Editing a minibinder against a histidine phosphatase family protein

The target is a histidine phosphatase family protein from a Chloroflexota bacterium.

Target sequence: MKTLVIVRHAKSSWENPGLSDHQRPLSKRGLKDAPLMGARLAESGPPVDRVISSSATRALTTAELVTHEMGLPWDEIQIEDALYHATEEDMIDLINEQDDYLDGLMLFGHNPGMTYLVNDLSDLDLDNLPTSGVAVLQFDVNSWSEIGDGIALAAEIDYPKKDR

Starting binder sequence: MSAFLGFESARDALAAFAEALDEFADDPGVREALRLLLRSFYRRYLASGEDDPEIRAELFRLFEALDEAEEEDQ

Folding the sequences together gives this model.
Amino acid sequence: MKTLVIVRHAKSSWENPGLSDHQRPLSKRGLKDAPLMGARLAESGPPVDRVISSSATRALTTAELVTHEMGLPWDEIQIEDALYHATEEDMIDLINEQDDYLDGLMLFGHNPGMTYLVNDLSDLDLDNLPTSGVAVLQFDVNSWSEIGDGIALAAEIDYPKKDR
Amino acid sequence: MSAFLGFESARDALAAFAEALDEFADDPGVREALRLLLRSFYRRYLASGEDDPEIRAELFRLFEALDEAEEEDQ
């Protein structure tokens, strides 16, 4: 039983022309949406034993805000440059390397890779995973190395504008 | 020699997509067309085995910019 939580970073700002893309911060909307989605994840309570984030400012800030709301240790976020502009194949490779004693894994990253990852691993067939969008996938497997061999047993999506 | 959707190079294709997005971001039909073109570019370029960091960065930037334009049209 493995649970994978896939999170696209919250809405970023384009109003900072002196910053690199890697440094682009969250917008005001993103700063509101990230803790909102963190609170929803805290309520639904998927197992999360490791949090891995892209090194980009917008992704890491989203991860910090979400993990704070979930009561997870913010100082234990694993920062992975490999998630910055990662393809779905790059992310599956990272997932396949995770330790099998972990039951839950949460990733923070970027589109289009996050949308394609969700569609490769599930039957959701998303047109687009929105900013601050969250997909929770459950696999009837015993090893992270099996992720990508088939699709999730269960898959759910949530995002800021989705009424519950 | 039409390596990338009728353009001579990956760089030329992305420049054309960027110009179209800058000029026509508020047109839903153009945004839909750009998404299809970006998706096709993604599959072809990344499958080619070529990995130019500048091209990858611009590709991902255009996807993000297009997504933002669509979200604002709601």
């Amino acid at each position: 039983m493995k649970t994978l939580v896939i999170v696209r970073h919250a809405k970023s700002s384009w109003e900072n022309p002196g910053l690199s893309d890697h440094q682009r911060p969250l917008s005001k909307r993103g700063l509101k949406d990230a803790p909102l989605m963190g609170a929803r994840l805290a309520e639904s309570g998927p197992p999360v034993d490791r949090v891995i984030s892209s090194s980009a400012t917008r992704a890491l800030t989203t991860a910090e805000l979400v993990t704070h709301e979930m009561g997870l240790p913010w100082d234990e976020i694993q920062i992975e440059d490999a998630l910055y502009h990662a393809t779905e194949e790059d992310m599956i490779d990272l997932i396949n390397e995770q330790d099998d004693y972990l039951d839950g894994l949460m990733l923070f990253g970027h589109n289009p890779g996050m949308t394609y990852l969700v569609n490769d691993l599930s039957d959701l067939d998303l047109d687009n995973l929105p900013t601050s969008g969250v997909a929770v996938l459950q696999f009837d497997v015993n090893s992270w190395s099996e992720i990508g061999d088939g699709i999730a047993l269960a898959a759910e999506i949530d995002y800021p504008k989705k009424d519950r | 020699m039409s390596a990338f959707l009728g353009f001579e190079s990956a760089r030329d294709a992305l420049a054309a997509f960027a110009e179209a997005l800058d000029e026509f971001a508020d047109d839903p039909g153009v945004r839909e067309a750009l998404r299809l073109l970006l998706r096709s570019f993604y599959r072809r370029y990344l499958a080619s085995g070529e990995d130019d960091p500048e091209i990858r960065a611009e590709l991902f930037r255009l996807f993000e910019a297009l997504d933002e334009a669509e979200e604002e049209d709601q």

All structures and binding effects described here are computed, not measured.

Problem. The starting binder is the initial reference. Its Arg39 grazes target Tyr116 and Asp127, while its Asp67 packs and forms a salt bridge with target Arg8. Can Arg39Ile/Asp67Ser be made without losing predicted binding?

Solution. No, binding likely drops, and the mutant cannot be placed reliably on the target. Serine has no charge to pair with target Arg8, a plausible cost, though either edit could be responsible.

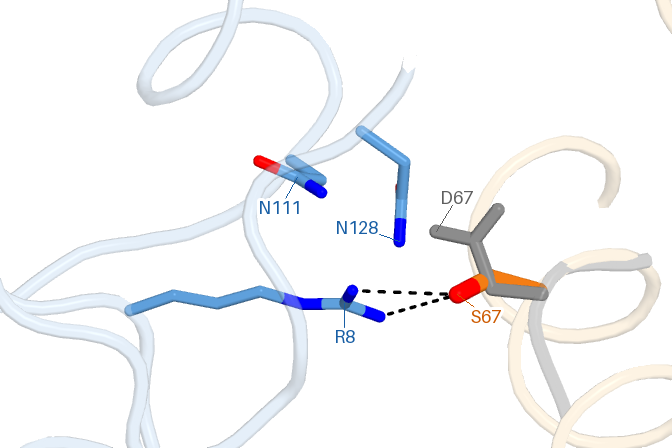
Asp67Ser is shown near target Arg8, Asn111 and Asn128, with the old side chain gray, the new one orange and target residues blue. In every panel, a dashed line is a polar contact in that particular model; some don't hold up in repeat predictions, and the text doesn't count them.

Problem. Binder Tyr42 packs against target Thr87, Pro112 and Tyr116 and hydrogen-bonds to target Glu88. Binder Phe63 rests on target Pro112. Does Tyr42Phe/Phe63Tyr improve predicted binding?

Solution. No, it makes predicted binding worse and leaves the binding geometry uncertain. One ring loses its hydrogen-bonding hydroxyl and the other gains one beside a nonpolar contact. Either change might hurt.

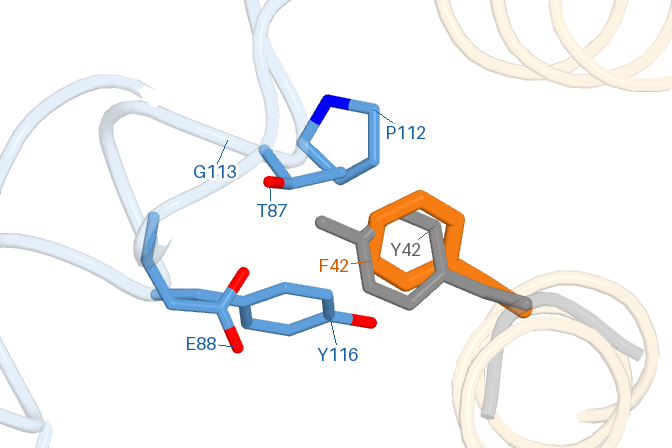
Tyr42Phe is shown with target Thr87, Glu88, Pro112 and Tyr116.

Problem. Binder Glu68 packs on target Lys11 and Trp14, forming a salt bridge with the lysine. Binder Ala57 and Glu72 only brush target His85 and Lys11, respectively. Would Ala57Ser/Glu68Trp/Glu72Pro likely compromise the binder's hold?

Solution. Unlikely; the predicted hold stays about the same, and the reference stands. Binder Trp68 keeps the packing and adds hydrogen bonds involving the backbone at target Lys11 and Ser12. Binder Arg39 now pairs with target Asp127, and binder Arg43 packs on target Tyr116. These gains may offset the lost salt bridge.

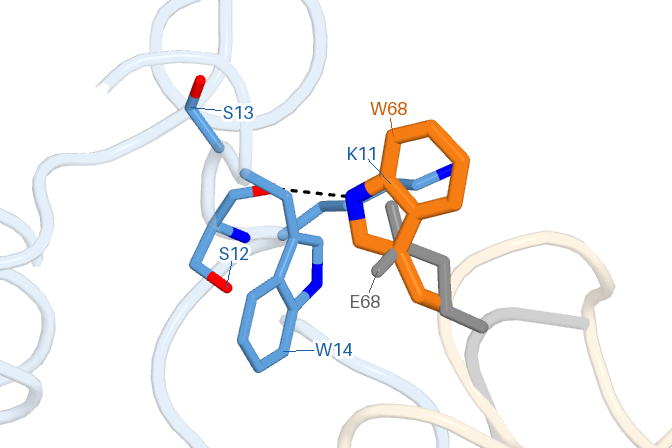
Glu68Trp is shown with target Lys11, Ser12 and Trp14.

Problem. Binder Arg35 lightly touches target Asn128. Binder Glu64 forms salt bridges with target Arg24 and Arg58, hydrogen-bonds to target Ser12 and packs on target Trp14, close to the like-charged target Asp21. Can Arg35Glu/Glu64Met out-bind the reference in the model?

Solution. No, it is predicted to fall short, with no dependable bound arrangement. Uncharged methionine cannot replace a carboxylate between two arginines, making it the likelier cause, although the edits are not separated.

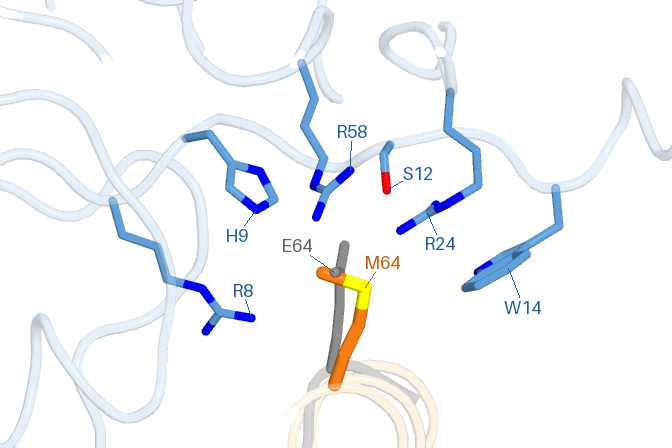
Glu64Met is shown with target Ser12, Trp14, Arg24 and Arg58.

Problem. Binder Ala65 just reaches target Trp14, while binder Glu68 packs there and pairs with target Lys11. Does Ala65Arg/Glu68Asp make the binder bind better in the prediction?

Solution. Yes, predicted binding goes up, and this mutant becomes the reference. Binder Arg65 packs on target Trp14, and binder Asp68 hydrogen-bonds to it. Binder Arg39 gains a salt bridge to target Asp127, and binder Glu71 a hydrogen bond to the backbone of target Thr131. Fuller engagement of the tryptophan may help, but neither edit earns sole credit.

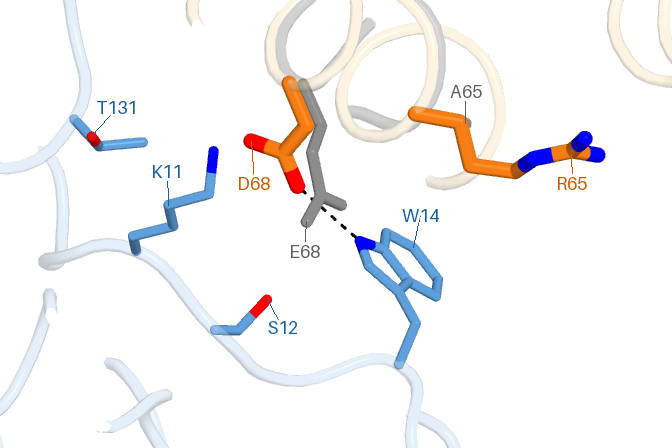
Glu68Asp and Ala65Arg are shown with target Lys11, Ser12, Trp14 and Thr131.

Problem. Binder Arg44 has no lasting target contact, and binder Arg61 packs on target Trp14. Is Arg44His/Arg61Glu predicted to bind more tightly than the reference?

Solution. Yes, tighter binding is predicted, so both edits are kept. Binder His44 stays clear of the target. Binder Glu61 retains the packing but brings a negative charge near target Asp21. The contacts do not explain the gain.

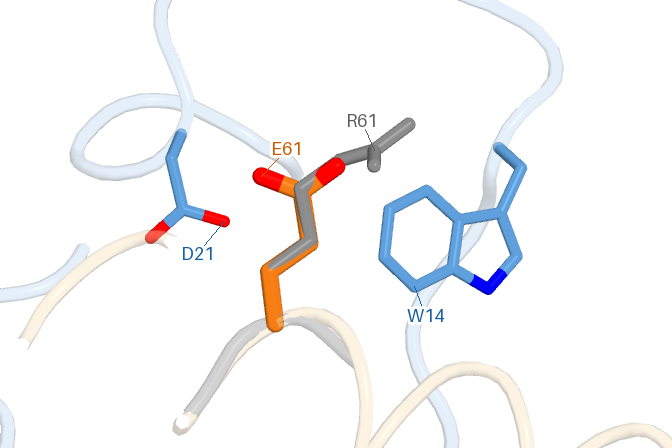
Arg61Glu is shown with target Trp14 and Asp21.

Problem. Binder Tyr42 lies against target Thr87, Glu88, Pro112 and Tyr116, hydrogen-bonding to the glutamate. The backbone of binder Gln74 hydrogen-bonds to target Lys161. Can Tyr42Glu/Gln74Met be made without losing predicted binding?

Solution. No, predicted binding drops sharply, no trustworthy complex emerges, and the mutant is set aside. Glutamate removes the ring and would put a like charge beside target Glu88. That seems costlier than editing a residue that bonds through its backbone.

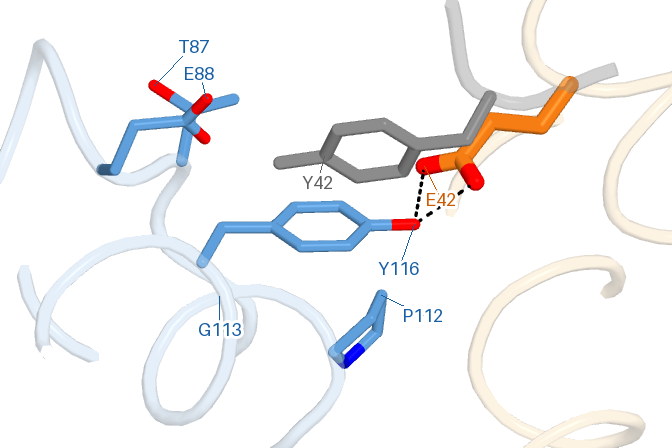
Tyr42Glu is shown with target Thr87, Glu88, Pro112 and Tyr116.

Problem. Binder Asp22 makes no persistent target contact, while binder Glu72 now forms a salt bridge with target Lys11. Does Asp22Arg/Glu72Asp improve predicted binding?

Solution. Yes, it is predicted to, and the mutant becomes the reference. Binder Asp72 preserves the salt bridge with a shorter side chain, and binder Arg22 stays off the interface. With these contacts unchanged, the reason is unclear.

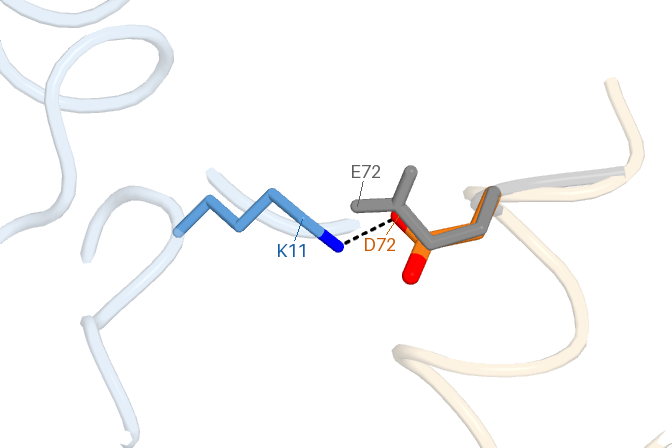
Glu72Asp is shown with target Lys11.

Problem. Binder Phe60 packs against target His85, Ala86, Asn111 and Pro112. Binder Glu71 packs on target Thr131 and hydrogen-bonds to its backbone and side chain. Would Phe60Leu/Glu71Tyr likely compromise the hold?

Solution. Yes, the predicted hold weakens greatly and the binder's placement becomes doubtful, so the reference stands. Leucine lacks phenylalanine's broad, flat face, and tyrosine probably cannot reproduce the carboxylate's hydrogen bonds.

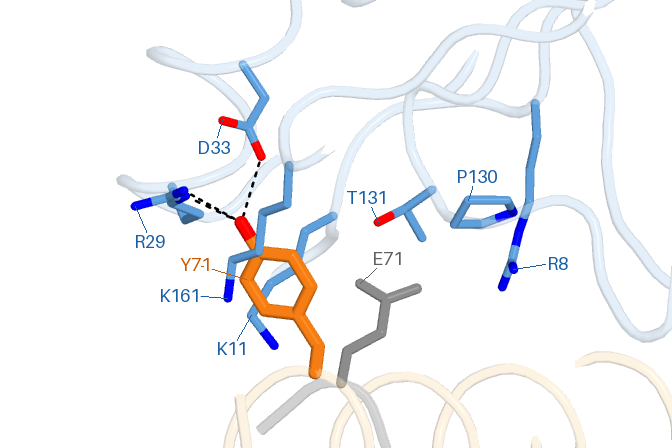
Glu71Tyr is shown with target Arg8, Lys11, Thr131 and Lys161.

Problem. With binder Phe60 still in its pocket by target His85 and Pro112, and binder Glu71 bonded to target Thr131, can Phe60Tyr/Glu71Asn out-bind the reference in the model?

Solution. No, it is predicted to fall far short. Binder Tyr60 hydrogen-bonds to the backbone of target His85 and Ala86, but binder Asn71 leaves target Thr131 and only skims target Lys161. Binder Tyr42 and Asp67 also stop packing on target Thr87 and Arg8, respectively. The new bonds apparently cannot repay these losses.

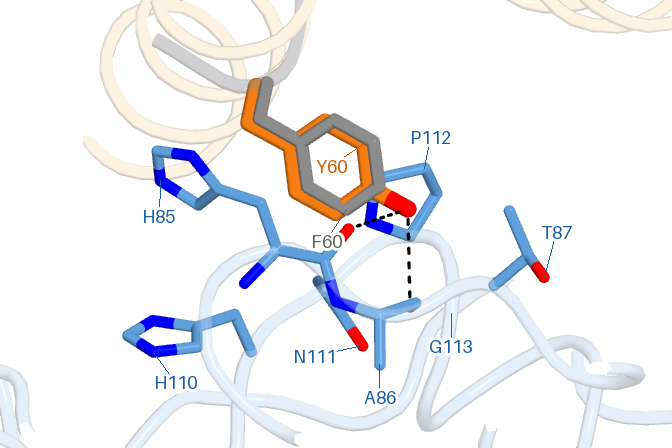
Phe60Tyr is shown with target His85, Ala86, His110, Asn111 and Pro112.

Problem. Binder Arg65 lies on target Trp14, and binder Glu71 holds target Thr131. Does Arg65His/Glu71Arg make the binder bind better in the prediction?

Solution. No, predicted binding is much worse, and the reference stays. Binder His65 still packs on the tryptophan, though binder Glu61 shifts from it to target Asp21. Binder Arg71 finds no stable partner. Losing the bonds to target Thr131 and reversing the charge near target Arg8 and Lys11 are plausible causes.

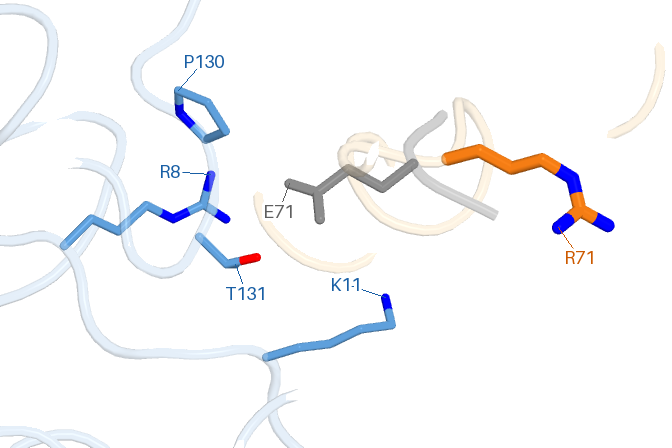
Glu71Arg is shown with target Arg8, Lys11, Pro130 and Thr131.

Problem. Binder Arg39 grips target Asp127 through a salt bridge and a hydrogen bond to its backbone. Binder Phe60 occupies its pocket, and binder Gln74 grazes target Lys161. Is Arg39Lys/Phe60Ser/Gln74Asn predicted to bind more tightly than the reference?

Solution. No, much less tightly, and the model settles on no convincing complex. The lysine and asparagine edits are conservative, so suspicion falls on serine, which would leave the pocket largely empty.

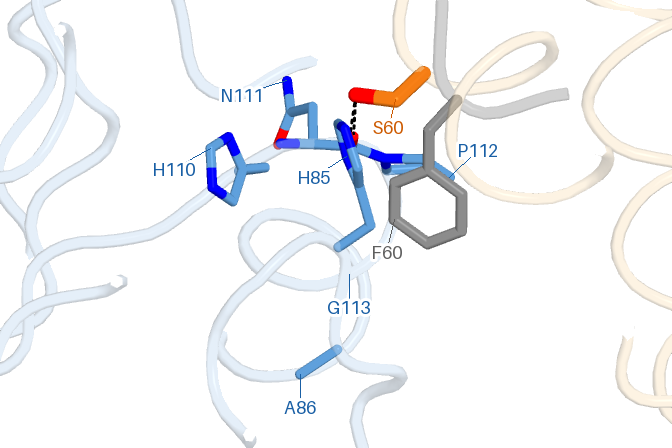
Phe60Ser is shown with target His85, Ala86, Asn111 and Pro112.

Problem. Binder Glu61 and Arg65 both pack on target Trp14, while binder Phe60 spans target His85, Ala86, Asn111 and Pro112. Can Phe60Ser/Glu61Val/Arg65Met be made without losing predicted binding?

Solution. No, a large drop is predicted, and the edits are discarded. Binder Val61 and Met65 still cover the tryptophan, but binder Ser60 reaches only target His85. Binder Tyr42 also loses its hydrogen bond to target Glu88 and its packing on target Thr87. Removing the ring probably unsettles the neighboring contacts.

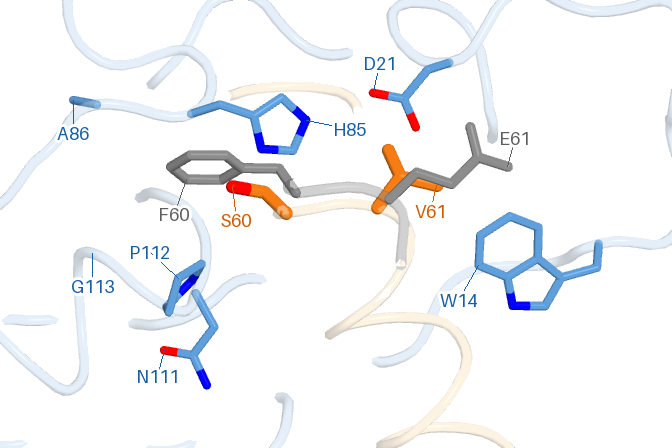
Phe60Ser and Glu61Val are shown with target Trp14, Asp21, His85 and Pro112.

Problem. Binder Pro28, Ser40 and Ala69 make no consistent contact with the target. Does Pro28Ala/Ser40Ala/Ala69Ile improve predicted binding?

Solution. Yes, the prediction improves, giving a new reference. None of the new residues engages the target, so contacts offer no explanation. Alanine favors helices and might steady the binder's second helix, where positions 28 and 40 sit.

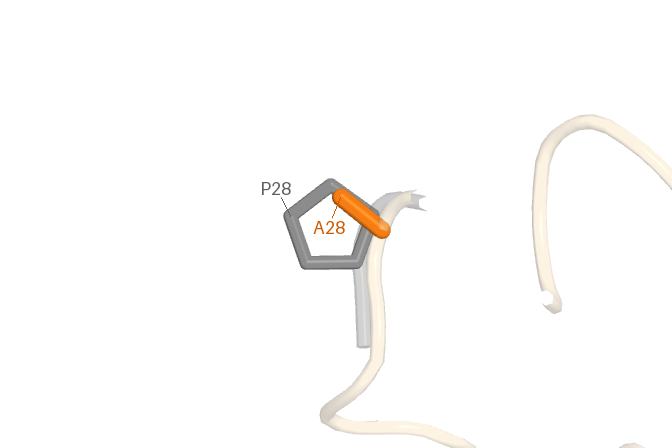
Pro28Ala is shown with no target residue close enough to draw.

Problem. Binder Tyr42 and Phe63 both pack on target Pro112, and the tyrosine also contacts target Thr87, Glu88 and Tyr116. Would Tyr42Leu/Phe63Tyr likely compromise the hold?

Solution. Yes, the predicted hold is far weaker, and the reference stands. Binder Leu42 retains only the proline contact. Binder Tyr63 gains a hydrogen bond to target Asn128, but binder Phe60 loses target Ala86 and Asn111, and binder Arg56 loses its salt bridge to target Asp90. The interface appears to shift at a net cost.

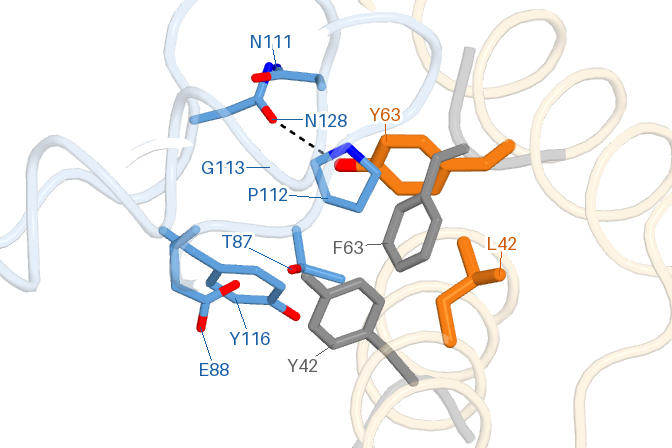
Tyr42Leu and Phe63Tyr are shown with target Thr87, Glu88, Pro112, Tyr116 and Asn128.

Problem. Binder Tyr42 combines ring packing with a hydrogen bond to target Glu88, while binder Ala57 brushes target His85. Can Tyr42Phe/Ala57Gln out-bind the reference in the model?

Solution. No, it is predicted to fall far short. Binder Phe42 keeps the packing on target Thr87, Pro112 and Tyr116 but loses the hydrogen bond. Binder Gln57 packs on target Asp21 and His85. Both mutants carrying Tyr42Phe fare poorly, suggesting that the hydroxyl matters, though crowding by glutamine could contribute here.

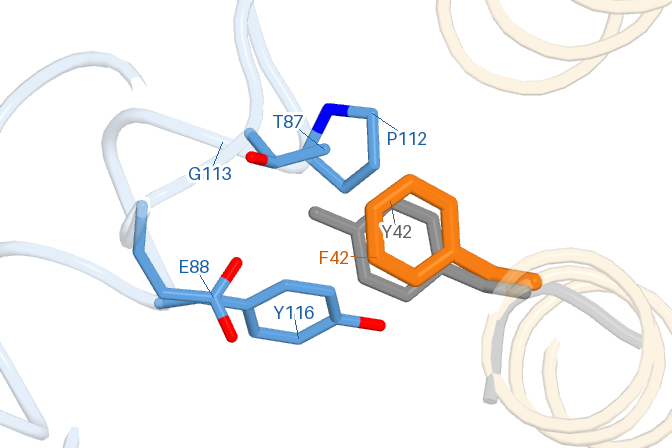
Tyr42Phe is shown with target Thr87, Glu88, Pro112 and Tyr116.

Problem. Binder Arg56 forms a salt bridge with target Asp90, packs on target His85 and hydrogen-bonds to its backbone. Binder Arg65 rests on target Trp14. Does Arg56Phe/Arg65Lys make the binder bind better in the prediction?

Solution. No, it is predicted to bind worse and is not kept. Binder Lys65 preserves the packing, whereas binder Phe56 touches only target Thr87. The lost polar contacts are the likelier cause.

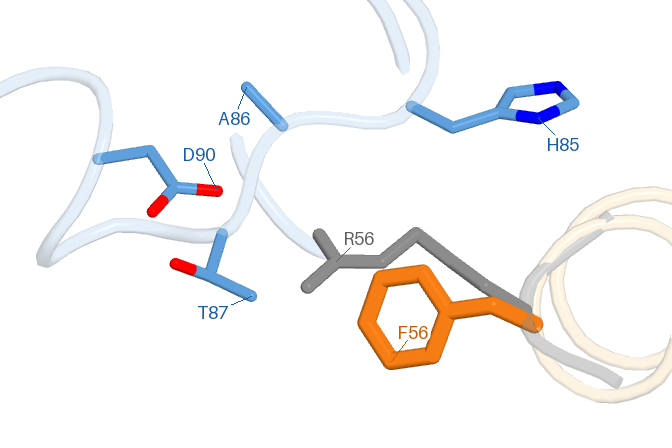
Arg56Phe is shown with target His85, Ala86, Thr87 and Asp90.

The best design overall carries Asp22Arg/Pro28Ala/Ser40Ala/Arg44His/Arg61Glu/Ala65Arg/Glu68Asp/Ala69Ile/Glu72Asp. It is predicted to bind far better than the starting binder, with a confidently modelled interface.

Final binder sequence: MSAFLGFESARDALAAFAEALREFADDAGVREALRLLLRAFYRHYLASGEDDPEIRAELFELFERLDDIEEDDQ

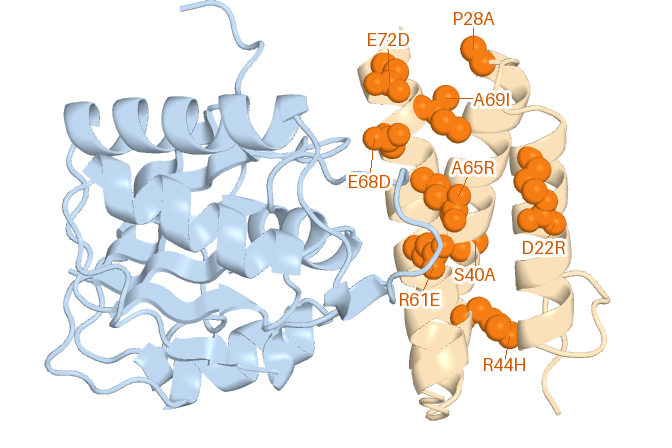
The final complex shows the target in pale blue, the binder in pale orange and side chains that differ from the start as orange spheres.

The predictions favor an aromatic center drawn from the binder's second and third helices. Binder Tyr42, Phe60 and Phe63 surround target Pro112, with the tyrosine bonding to target Glu88 and Phe60 reaching target His85. Around them, the predictions favor complementary charges. Binder Arg39, Arg43 and Arg56 meet target Asp127, Glu88 and Asp90, respectively. Binder Glu64 pairs with target Arg24 and Arg58, binder Asp67 with target Arg8, and binder Asp68 and Asp72 with target Lys11, while binder Glu71 hydrogen-bonds to target Thr131.

Binder positions 61 and 65 suit side chains long enough to pack on target Trp14, and several chemistries make that contact. Because edits always come in groups, individual effects remain inferred. Still, the predictions argue against shrinking the central rings, adding or removing their hydroxyls, or giving up the charges at binder positions 56, 64, 67 and 71. They favor keeping that core intact and varying its edges and the positions away from the target.